# An antibody against a DUF2750 domain, change by change

A lysine on one of the target's helices stood out in this site, offering a binder a positive charge, a long hydrocarbon stem and a backbone able to hydrogen-bond. The target was a DUF2750 domain-containing protein from Bacillota, possibly a single domain of it, and the binder was an antibody Fv. Nothing was measured at the bench: all structures and binding effects were computed predictions.

Target sequence: MNQQEFDSVLKQPSAIRYEYFIKKVADYEEVWGLFDAGWATADDGQGNLCIPFFPREEFAKHCAVAEWSRYKPKSIDLYSFIETWLAGMKKDNLKASIFPTNTNTAIVEIDILVTDLHTELEKYE

Starting antibody: VH: QVQLVQSGAEVKKPGSSVKVSCKASGGTFNNYGVSWVRQAPGQGLEWMGRILTMFGTINYAQKFQGRVTITADKSTSTAYMELSSLRSEDTAVYYCARHAIWFDDSGYYSYIVVWGQGTAVTVSS VL: DIQMTQSPSSLSASVGDRVTITCRASQSIVSFLSWYQQKPGKAPKLLIYAASGLQSGVPSRFSGSGSGTDFTLTITSLQPEDFATYYCQQDYSNPDTFGQGTKVEIK

Predicted structure:
């Protein structure tokens, strides 16, 4: 990914970054998080924990600063993500933080995320 | 080594309510989840619901929806289960059970690790 | 709801025997299955998590295996303290559900 695309995507509103996430994750069949002996978590703005996910390694690495400086980008296979991550998170009514930046993020219900991923994957059939 | 200590046995009349407490001791009650499970005399285990305080989520088994209320107080490390409109078939031992929650290479995991000693509730006319 | 069916409902065995208990889910639960031991008048105790993970402090004679719909708890050399009732439990989908239990008795 060139620097112009990288910079342009980061400046978009969280709703547009969410759409970018859905498209890229479905295309590359991988999801990125931040890992160091465990996965990074964030506050959803209400005092509840959520888990950040990124569409590409570069975007995850960009967030590995401050309290997340010890974390490294790590990929998750998309089908494992749906089957073992999202399934468990849905059961417990967790939310996901999709493509956060230093300013904001999309906080998404797991049912919505699963639906959007499946809808996008249908375009590749 | 976390221990769960429950409130004492109760005898209740049909139509009343019971509130059982579950206090964590010997460790920290720092955003783990608590499930409530009951066991009628001579019967198996029946899950009633779960609170995951770190995610701000509560889930009830549909059988108990509308009769059960599960809450937690982080400042006292205590979870509560209240069951209303009691009937004779609600006679059981009520257990609280603490979840271990983590994310690892394989996904999201939430499973019961530690059980309280149980609280006998007898509903008789 | 995901129904969990254990087999057998009871068995008799001698100290030193190899014991196998099975648990079948009505639909795939991947590997989201736990095994518990319960003695009369006591709370259940976790043995196995995530189908095959051995809980800390549980003797290595206990093992779990399986994925999808079919799961097995094995005790390779039964000890006197192992006579108890064993439950499987899925935590893949709400509500969490337990098998009906398997009572292991001394022969």

H: and L: mark heavy- and light-chain residues, numbered sequentially along each chain rather than by an antibody scheme. Unprefixed residues belong to the target, including that lysine, Lys91. Each candidate was compared with the baseline, the best design up to that point.

## CDR-L3 and the heavy-chain loops

The L:N94F variant's predicted affinity for the target increased, and it became the baseline. In CDR-L3, L:Asn94 had rested against Lys91 and hydrogen-bonded to its backbone. Phenylalanine gave up the bond but kept the contact, probably offering the lysine's stem a better nonpolar surface. H:Arg50 now bonded to that backbone, and L:Phe32 gained Ala87 and Gly88, while H:Met54 and H:Thr57 lost hydrogen bonds.

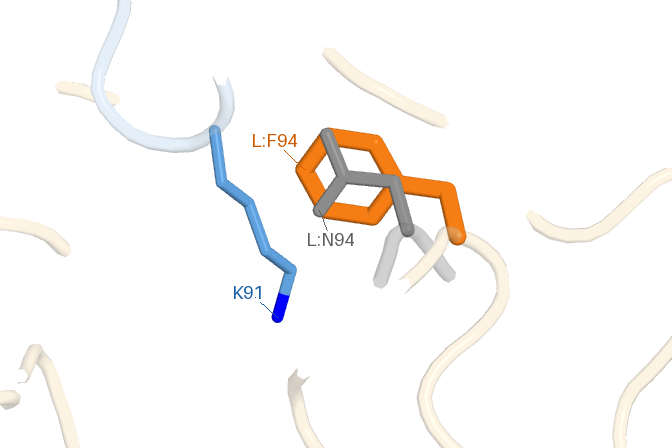
L:N94F beside Lys91, with the old side chain gray, the new one orange and target residues blue. Only one of the repeated predictions is pictured each time, with dashes for its possible hydrogen bonds; some don't hold up in repeat predictions, and the text doesn't count them.

The next candidate, H:S106Y in CDR-H3, was predicted to bind more weakly than the baseline. The serine's backbone had hydrogen-bonded to Thr84, whereas tyrosine only grazed Thr84 and Trp85. Extra packing by H:Phe103 and H:Tyr108 apparently did not repay the lost bond.

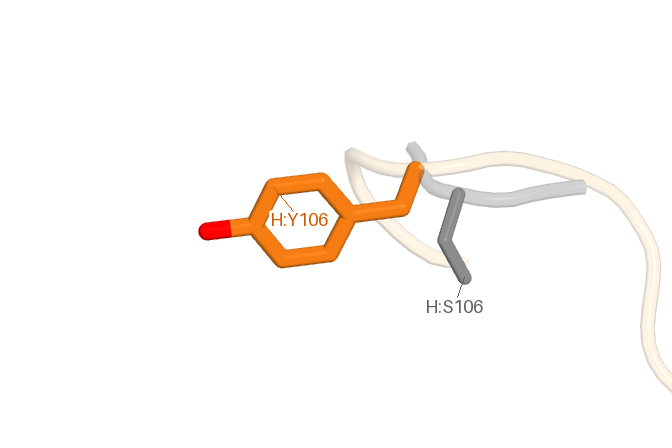
Close-up of H:S106Y.

With H:Y109D, the binder was expected to bind far less tightly. This CDR-H3 tyrosine had only brushed Thr84, yet the aspartate variant could not be placed reliably on the target. So light a contact did not explain the loss; perhaps the ring supported the loop, or the charge was poorly tolerated.

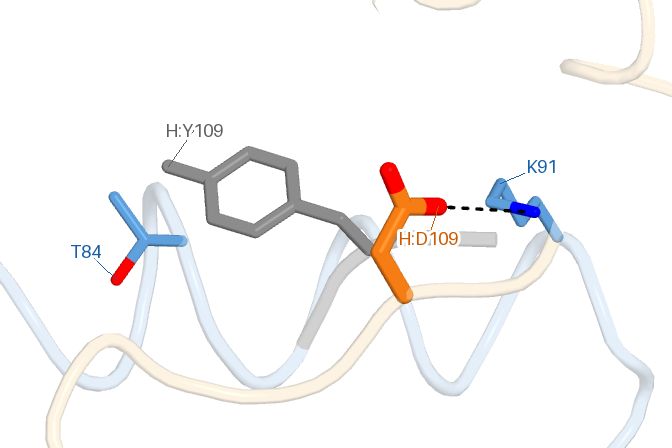
H:Y109D with Thr84 and Lys91.

For H:F55S in CDR-H2, predicted binding improved, and the change was kept. Phenylalanine had lain against Asn48, which serine hardly reached. Reduced contact did not account for the gain, though it suggested that the ring was dispensable beside this polar residue.

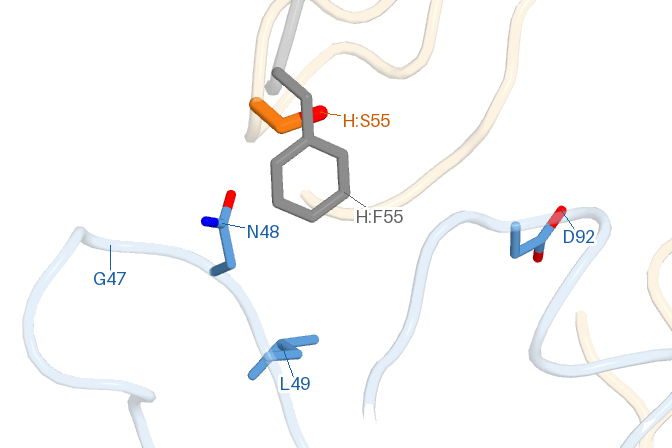
H:F55S near Gly47, Asn48, Leu49 and Asp92.

With H:S55F, H:T57V, H:W102D and L:D91L together, the modelled binder held the target more firmly, and all were carried forward. The restored phenylalanine met Leu49 as well as Asn48. H:Val57 grazed Asn93 as threonine had, and neither residue at H:102 made lasting contact. L:Leu91 kept its backbone bond to Lys91, while H:Ser110 lost a bond to Asp92. No single change could be credited, least of all the phenylalanine, whose removal had just helped.

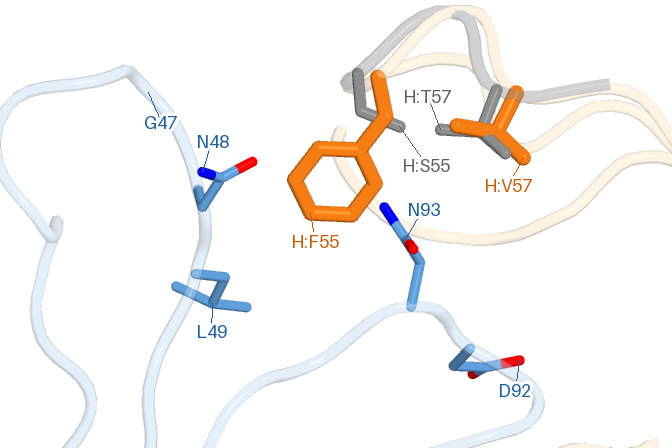
H:S55F and H:T57V near Asn48, Leu49, Asp92 and Asn93.

## CDR-H3 and its neighbours

The variant combining H:F103Y and L:F32S seemed, in the prediction, to bind far less strongly than the baseline. H:Phe103 had nestled against Trp39, Ile51 and Trp85, with a backbone bond to Trp39, and L:Phe32 in CDR-L1 had covered Thr84, Ala87 and Gly88. No dependable arrangement emerged afterwards. Either adding a hydroxyl at a hydrophobic patch or removing a ring from the helix could have been responsible.

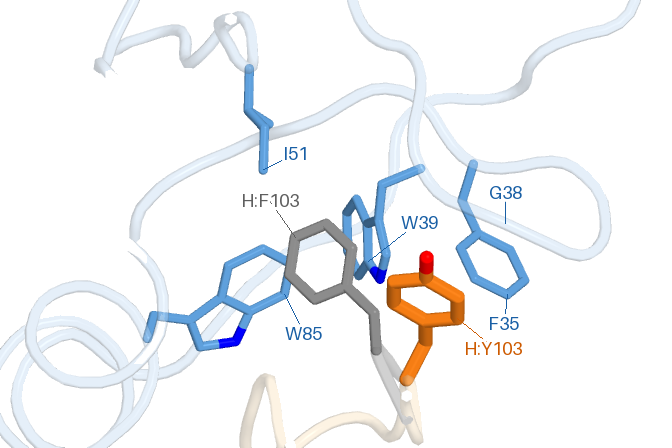
H:F103Y with Phe35, Trp39, Ile51 and Trp85.

Predicted affinity decreased for the candidate carrying H:R50N, H:Y109S, H:S110T and L:Y92F. Asparagine lost H:Arg50's salt bridge to Asp92 and its bond to the Lys91 backbone. H:Ser109 left Thr84, and the backbone bonds from H:Ser106 and H:Tyr108 to Thr84 disappeared. L:Phe92 stayed as peripheral as the tyrosine. New hydrogen bonds to Asp92 from H:Thr110 and H:His99 apparently fell short of compensating, though the blame could not be divided.

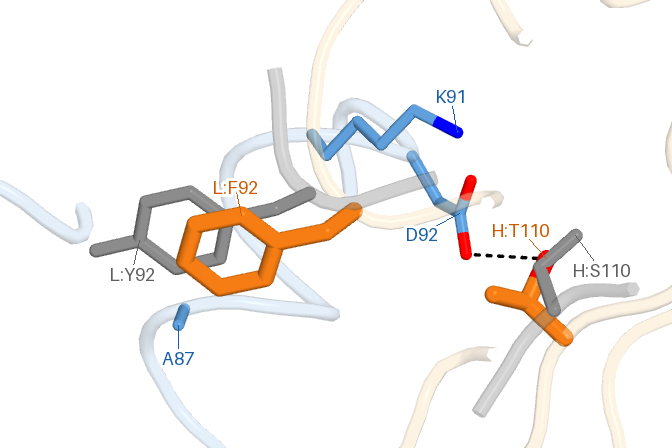
L:Y92F and H:S110T with Ala87, Lys91 and Asp92.

H:I112M gave a binder predicted to bind about as strongly as the baseline, which stayed in place. Neither side chain at this CDR-H3 position engaged the target consistently, so exchanging one hydrophobic residue for another plausibly mattered little.

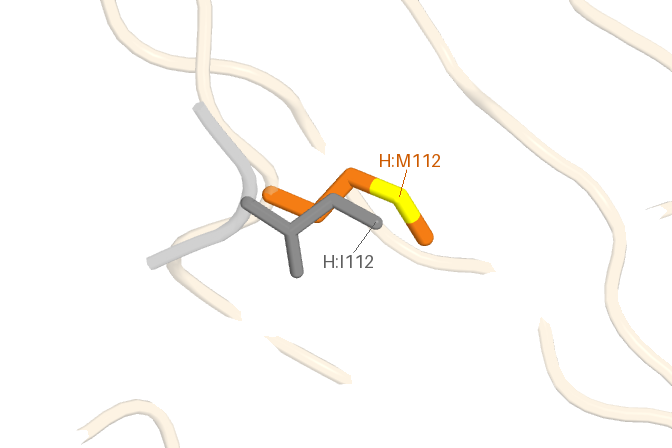
Close-up of H:I112M.

With H:G107K, the binder was expected to bind much less tightly. Glycine had sat lightly against Thr84 and Trp85, and lysine added only a glancing contact with Ser80. The larger effects were nearby: H:Ser106 switched its backbone bonding from Thr84 to Ser80 and Trp85, H:Tyr108 lost its bond to Thr84, and H:Phe103 left Ile51. The loop probably needed glycine's small size or backbone freedom to seat itself.

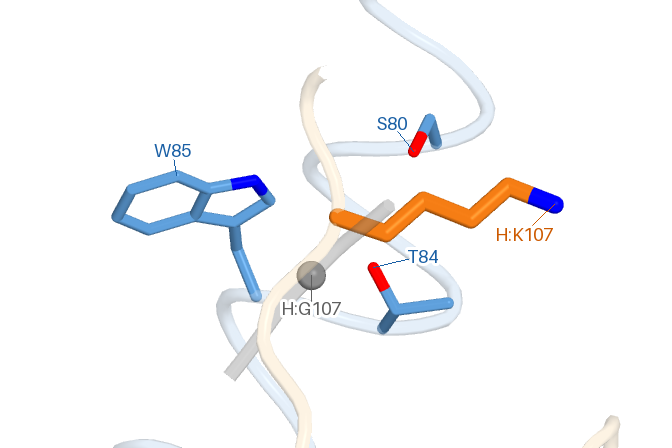
H:G107K with Ser80, Thr84 and Trp85.

For H:F103V, H:S106N, L:V30I and L:Y92L combined, predicted binding worsened sharply. H:Val103 met Phe35 instead of Trp39, Ile51 and Trp85, and H:Asn106 skimmed Ser80 instead of bonding to Thr84. L:Ile30 loosened the contact with Glu83, while L:Leu92 remained marginal. The salt bridge from H:Asp105 to Lys74 also vanished. The pattern suggested a displaced CDR-H3, without isolating the cause.

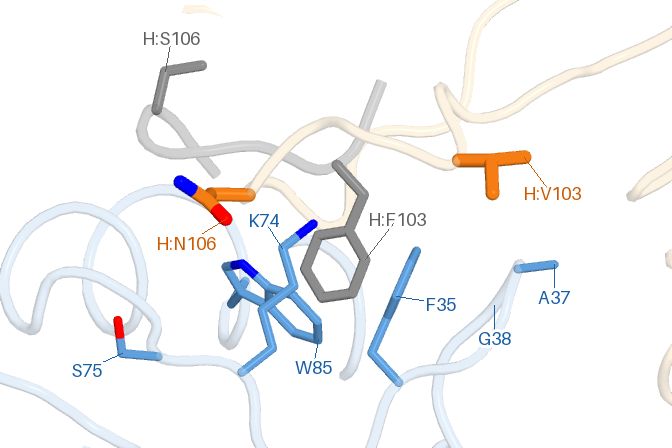
H:F103V and H:S106N near Phe35, Lys74 and Trp85, with the old binder laid onto the new pose.

With H:S106M, the modelled binder held the target about as firmly, and serine was retained. Unlike tyrosine or asparagine, methionine preserved the backbone bond to Thr84. This position seemed to accept a larger side chain provided the main chain stayed put.

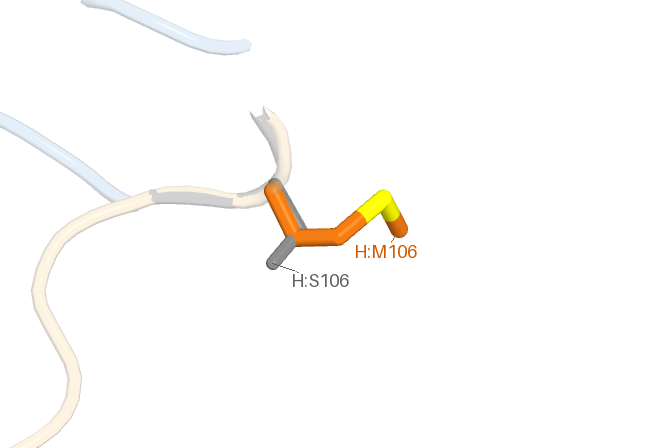
Close-up of H:S106M.

## The helix face and the rim of the site

The L:F94L variant appeared, by computation, to bind less strongly than the baseline. Leucine still leaned on Lys91, so contact partners alone did not explain the drop. A flat aromatic ring may have covered the lysine better, or attracted its charge through a cation–π interaction.

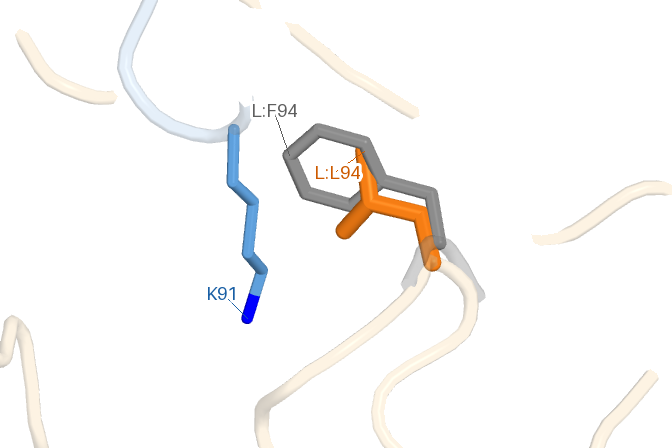
L:F94L beside Lys91.

Predicted affinity fell steeply with H:I101L and L:F94D together. H:Ile101 had only brushed Asp92, while L:Phe94 had lain along Lys91, and the new complex was too uncertain to interpret. Aspartate might have paired with the lysine, but it sacrificed the ring and put another acid near L:Asp96, already the lysine's partner. A contribution from H:I101L could not be excluded.

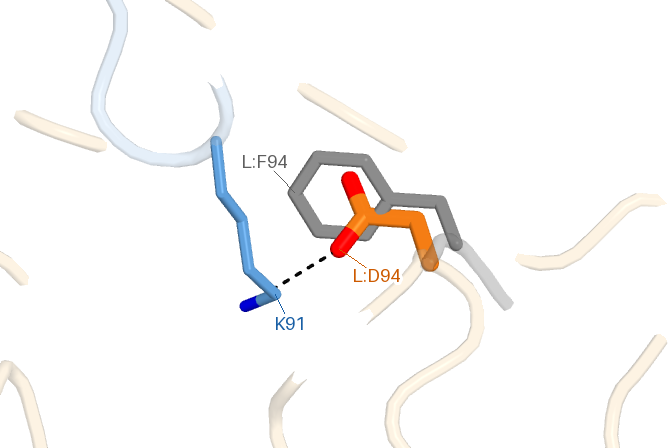
L:F94D beside Lys91.

L:F32Q produced a binder predicted to bind far more weakly than the baseline, with no trustworthy placement on the target. Ala87 and Gly88, with little or no side chain, left a flat stretch of helix beside Thr84. Flexible, polar glutamine was presumably a poor substitute for the ring that had covered it.

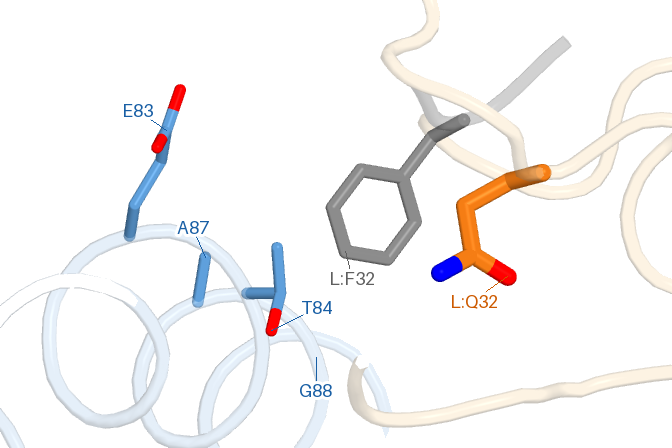
L:F32Q with Glu83, Thr84, Ala87 and Gly88.

With H:D105L, the binder was expected to bind about as tightly, and the baseline stood. Leucine abandoned the salt bridge to Lys74 and found no regular partner. That ion pair evidently contributed little, as is common when water competes for both charges.

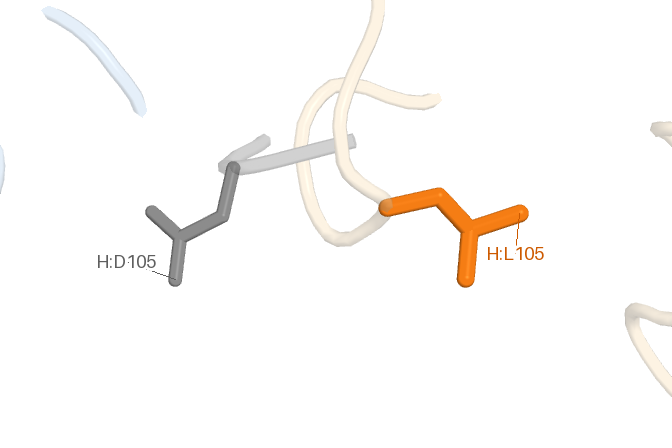
H:D105L, with the old binder laid onto the new pose.

For L:F32V, predicted binding worsened greatly, again without a reliable model of the complex. Valine was nonpolar but probably too short to span Thr84, Ala87 and Gly88. Together with the glutamine result, this suggested that the helix needed a broad ring, and that hydrophobicity alone was insufficient.

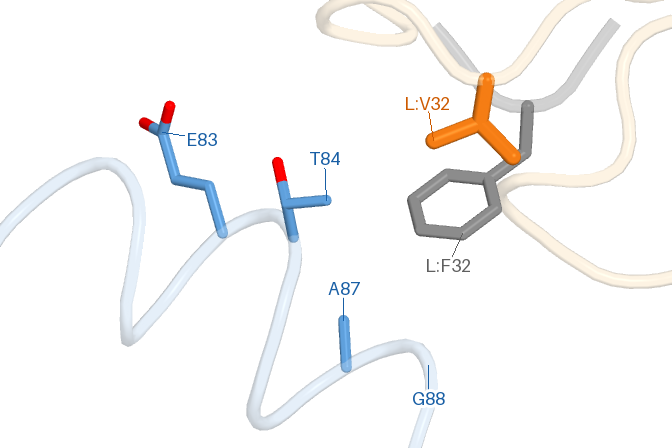
L:F32V with Glu83, Thr84, Ala87 and Gly88.

## CDR-H2 and the end of the helix

With H:T53P and H:F55R, the modelled binder held the target more firmly, and both were kept. Phenylalanine had rested on Asn48 and Leu49, whereas arginine hydrogen-bonded to the backbone of Asp92 and Asn93. Exposed carbonyls at a helix end suit such a positively charged donor. Neither residue at H:53 made persistent contact, but proline may have stiffened the loop, so the credit could not be assigned to arginine alone.

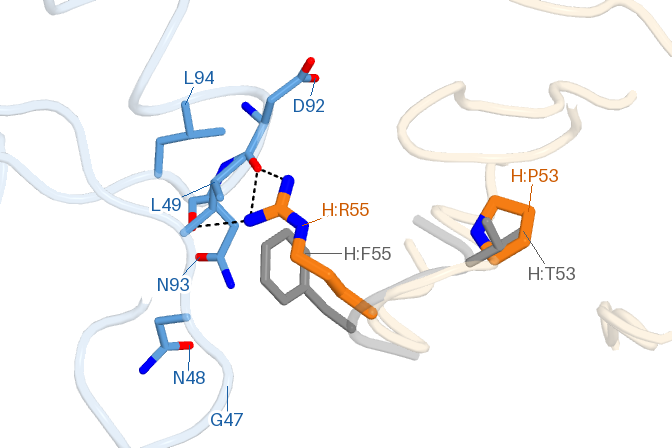
H:F55R and H:T53P near Asn48, Leu49, Asp92 and Asn93.

This candidate was the best overall, with a confidently modelled interface and far stronger predicted binding than the start. It carried H:T53P, H:F55R, H:T57V, H:W102D, L:D91L and L:N94F.

Final antibody: VH: QVQLVQSGAEVKKPGSSVKVSCKASGGTFNNYGVSWVRQAPGQGLEWMGRILPMRGVINYAQKFQGRVTITADKSTSTAYMELSSLRSEDTAVYYCARHAIDFDDSGYYSYIVVWGQGTAVTVSS VL: DIQMTQSPSSLSASVGDRVTITCRASQSIVSFLSWYQQKPGKAPKLLIYAASGLQSGVPSRFSGSGSGTDFTLTITSLQPEDFATYYCQQLYSFPDTFGQGTKVEIK

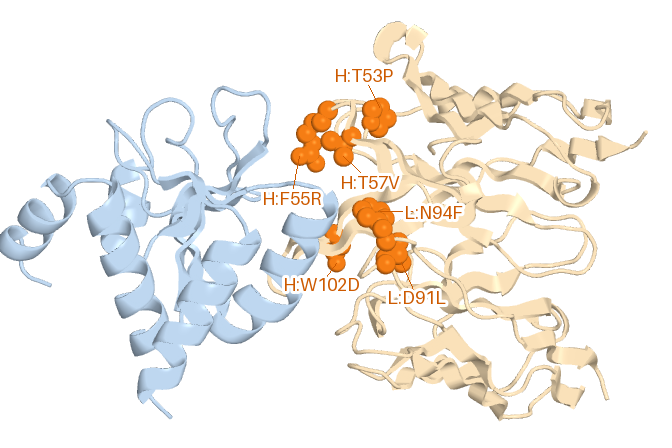
The final complex, with the target pale blue, the binder pale orange and side chains that differ from the start as orange spheres.

## What the target wanted

The predictions favored aromatic cover along the target helix: L:Phe32 over Thr84, Ala87 and Gly88, and L:Phe94 against Lys91. H:Phe103 against Trp39, Ile51 and Trp85, and H:Tyr108 across Gly88, Met89, Asp92 and Leu94, extended that surface, although neither was changed on its own.

Polar contacts in the favored design converged on Lys91 and Asp92. L:Asp96 paired with the lysine, H:Arg50 paired with the aspartate, and H:Arg55 reached the backbone of Asp92 and Asn93. The predictions also favored a CDR-H3 that kept glycine at H:107, tyrosine at H:109 and the backbone bonds from H:106 and H:108 to Thr84.

There was room to vary H:105 and H:112, and H:106 accepted methionine. The changes to avoid, by these predictions, were smaller or polar replacements for the light-chain phenylalanines, an acid at H:109, and bulky residues that pulled the CDR-H3 backbone away from Thr84.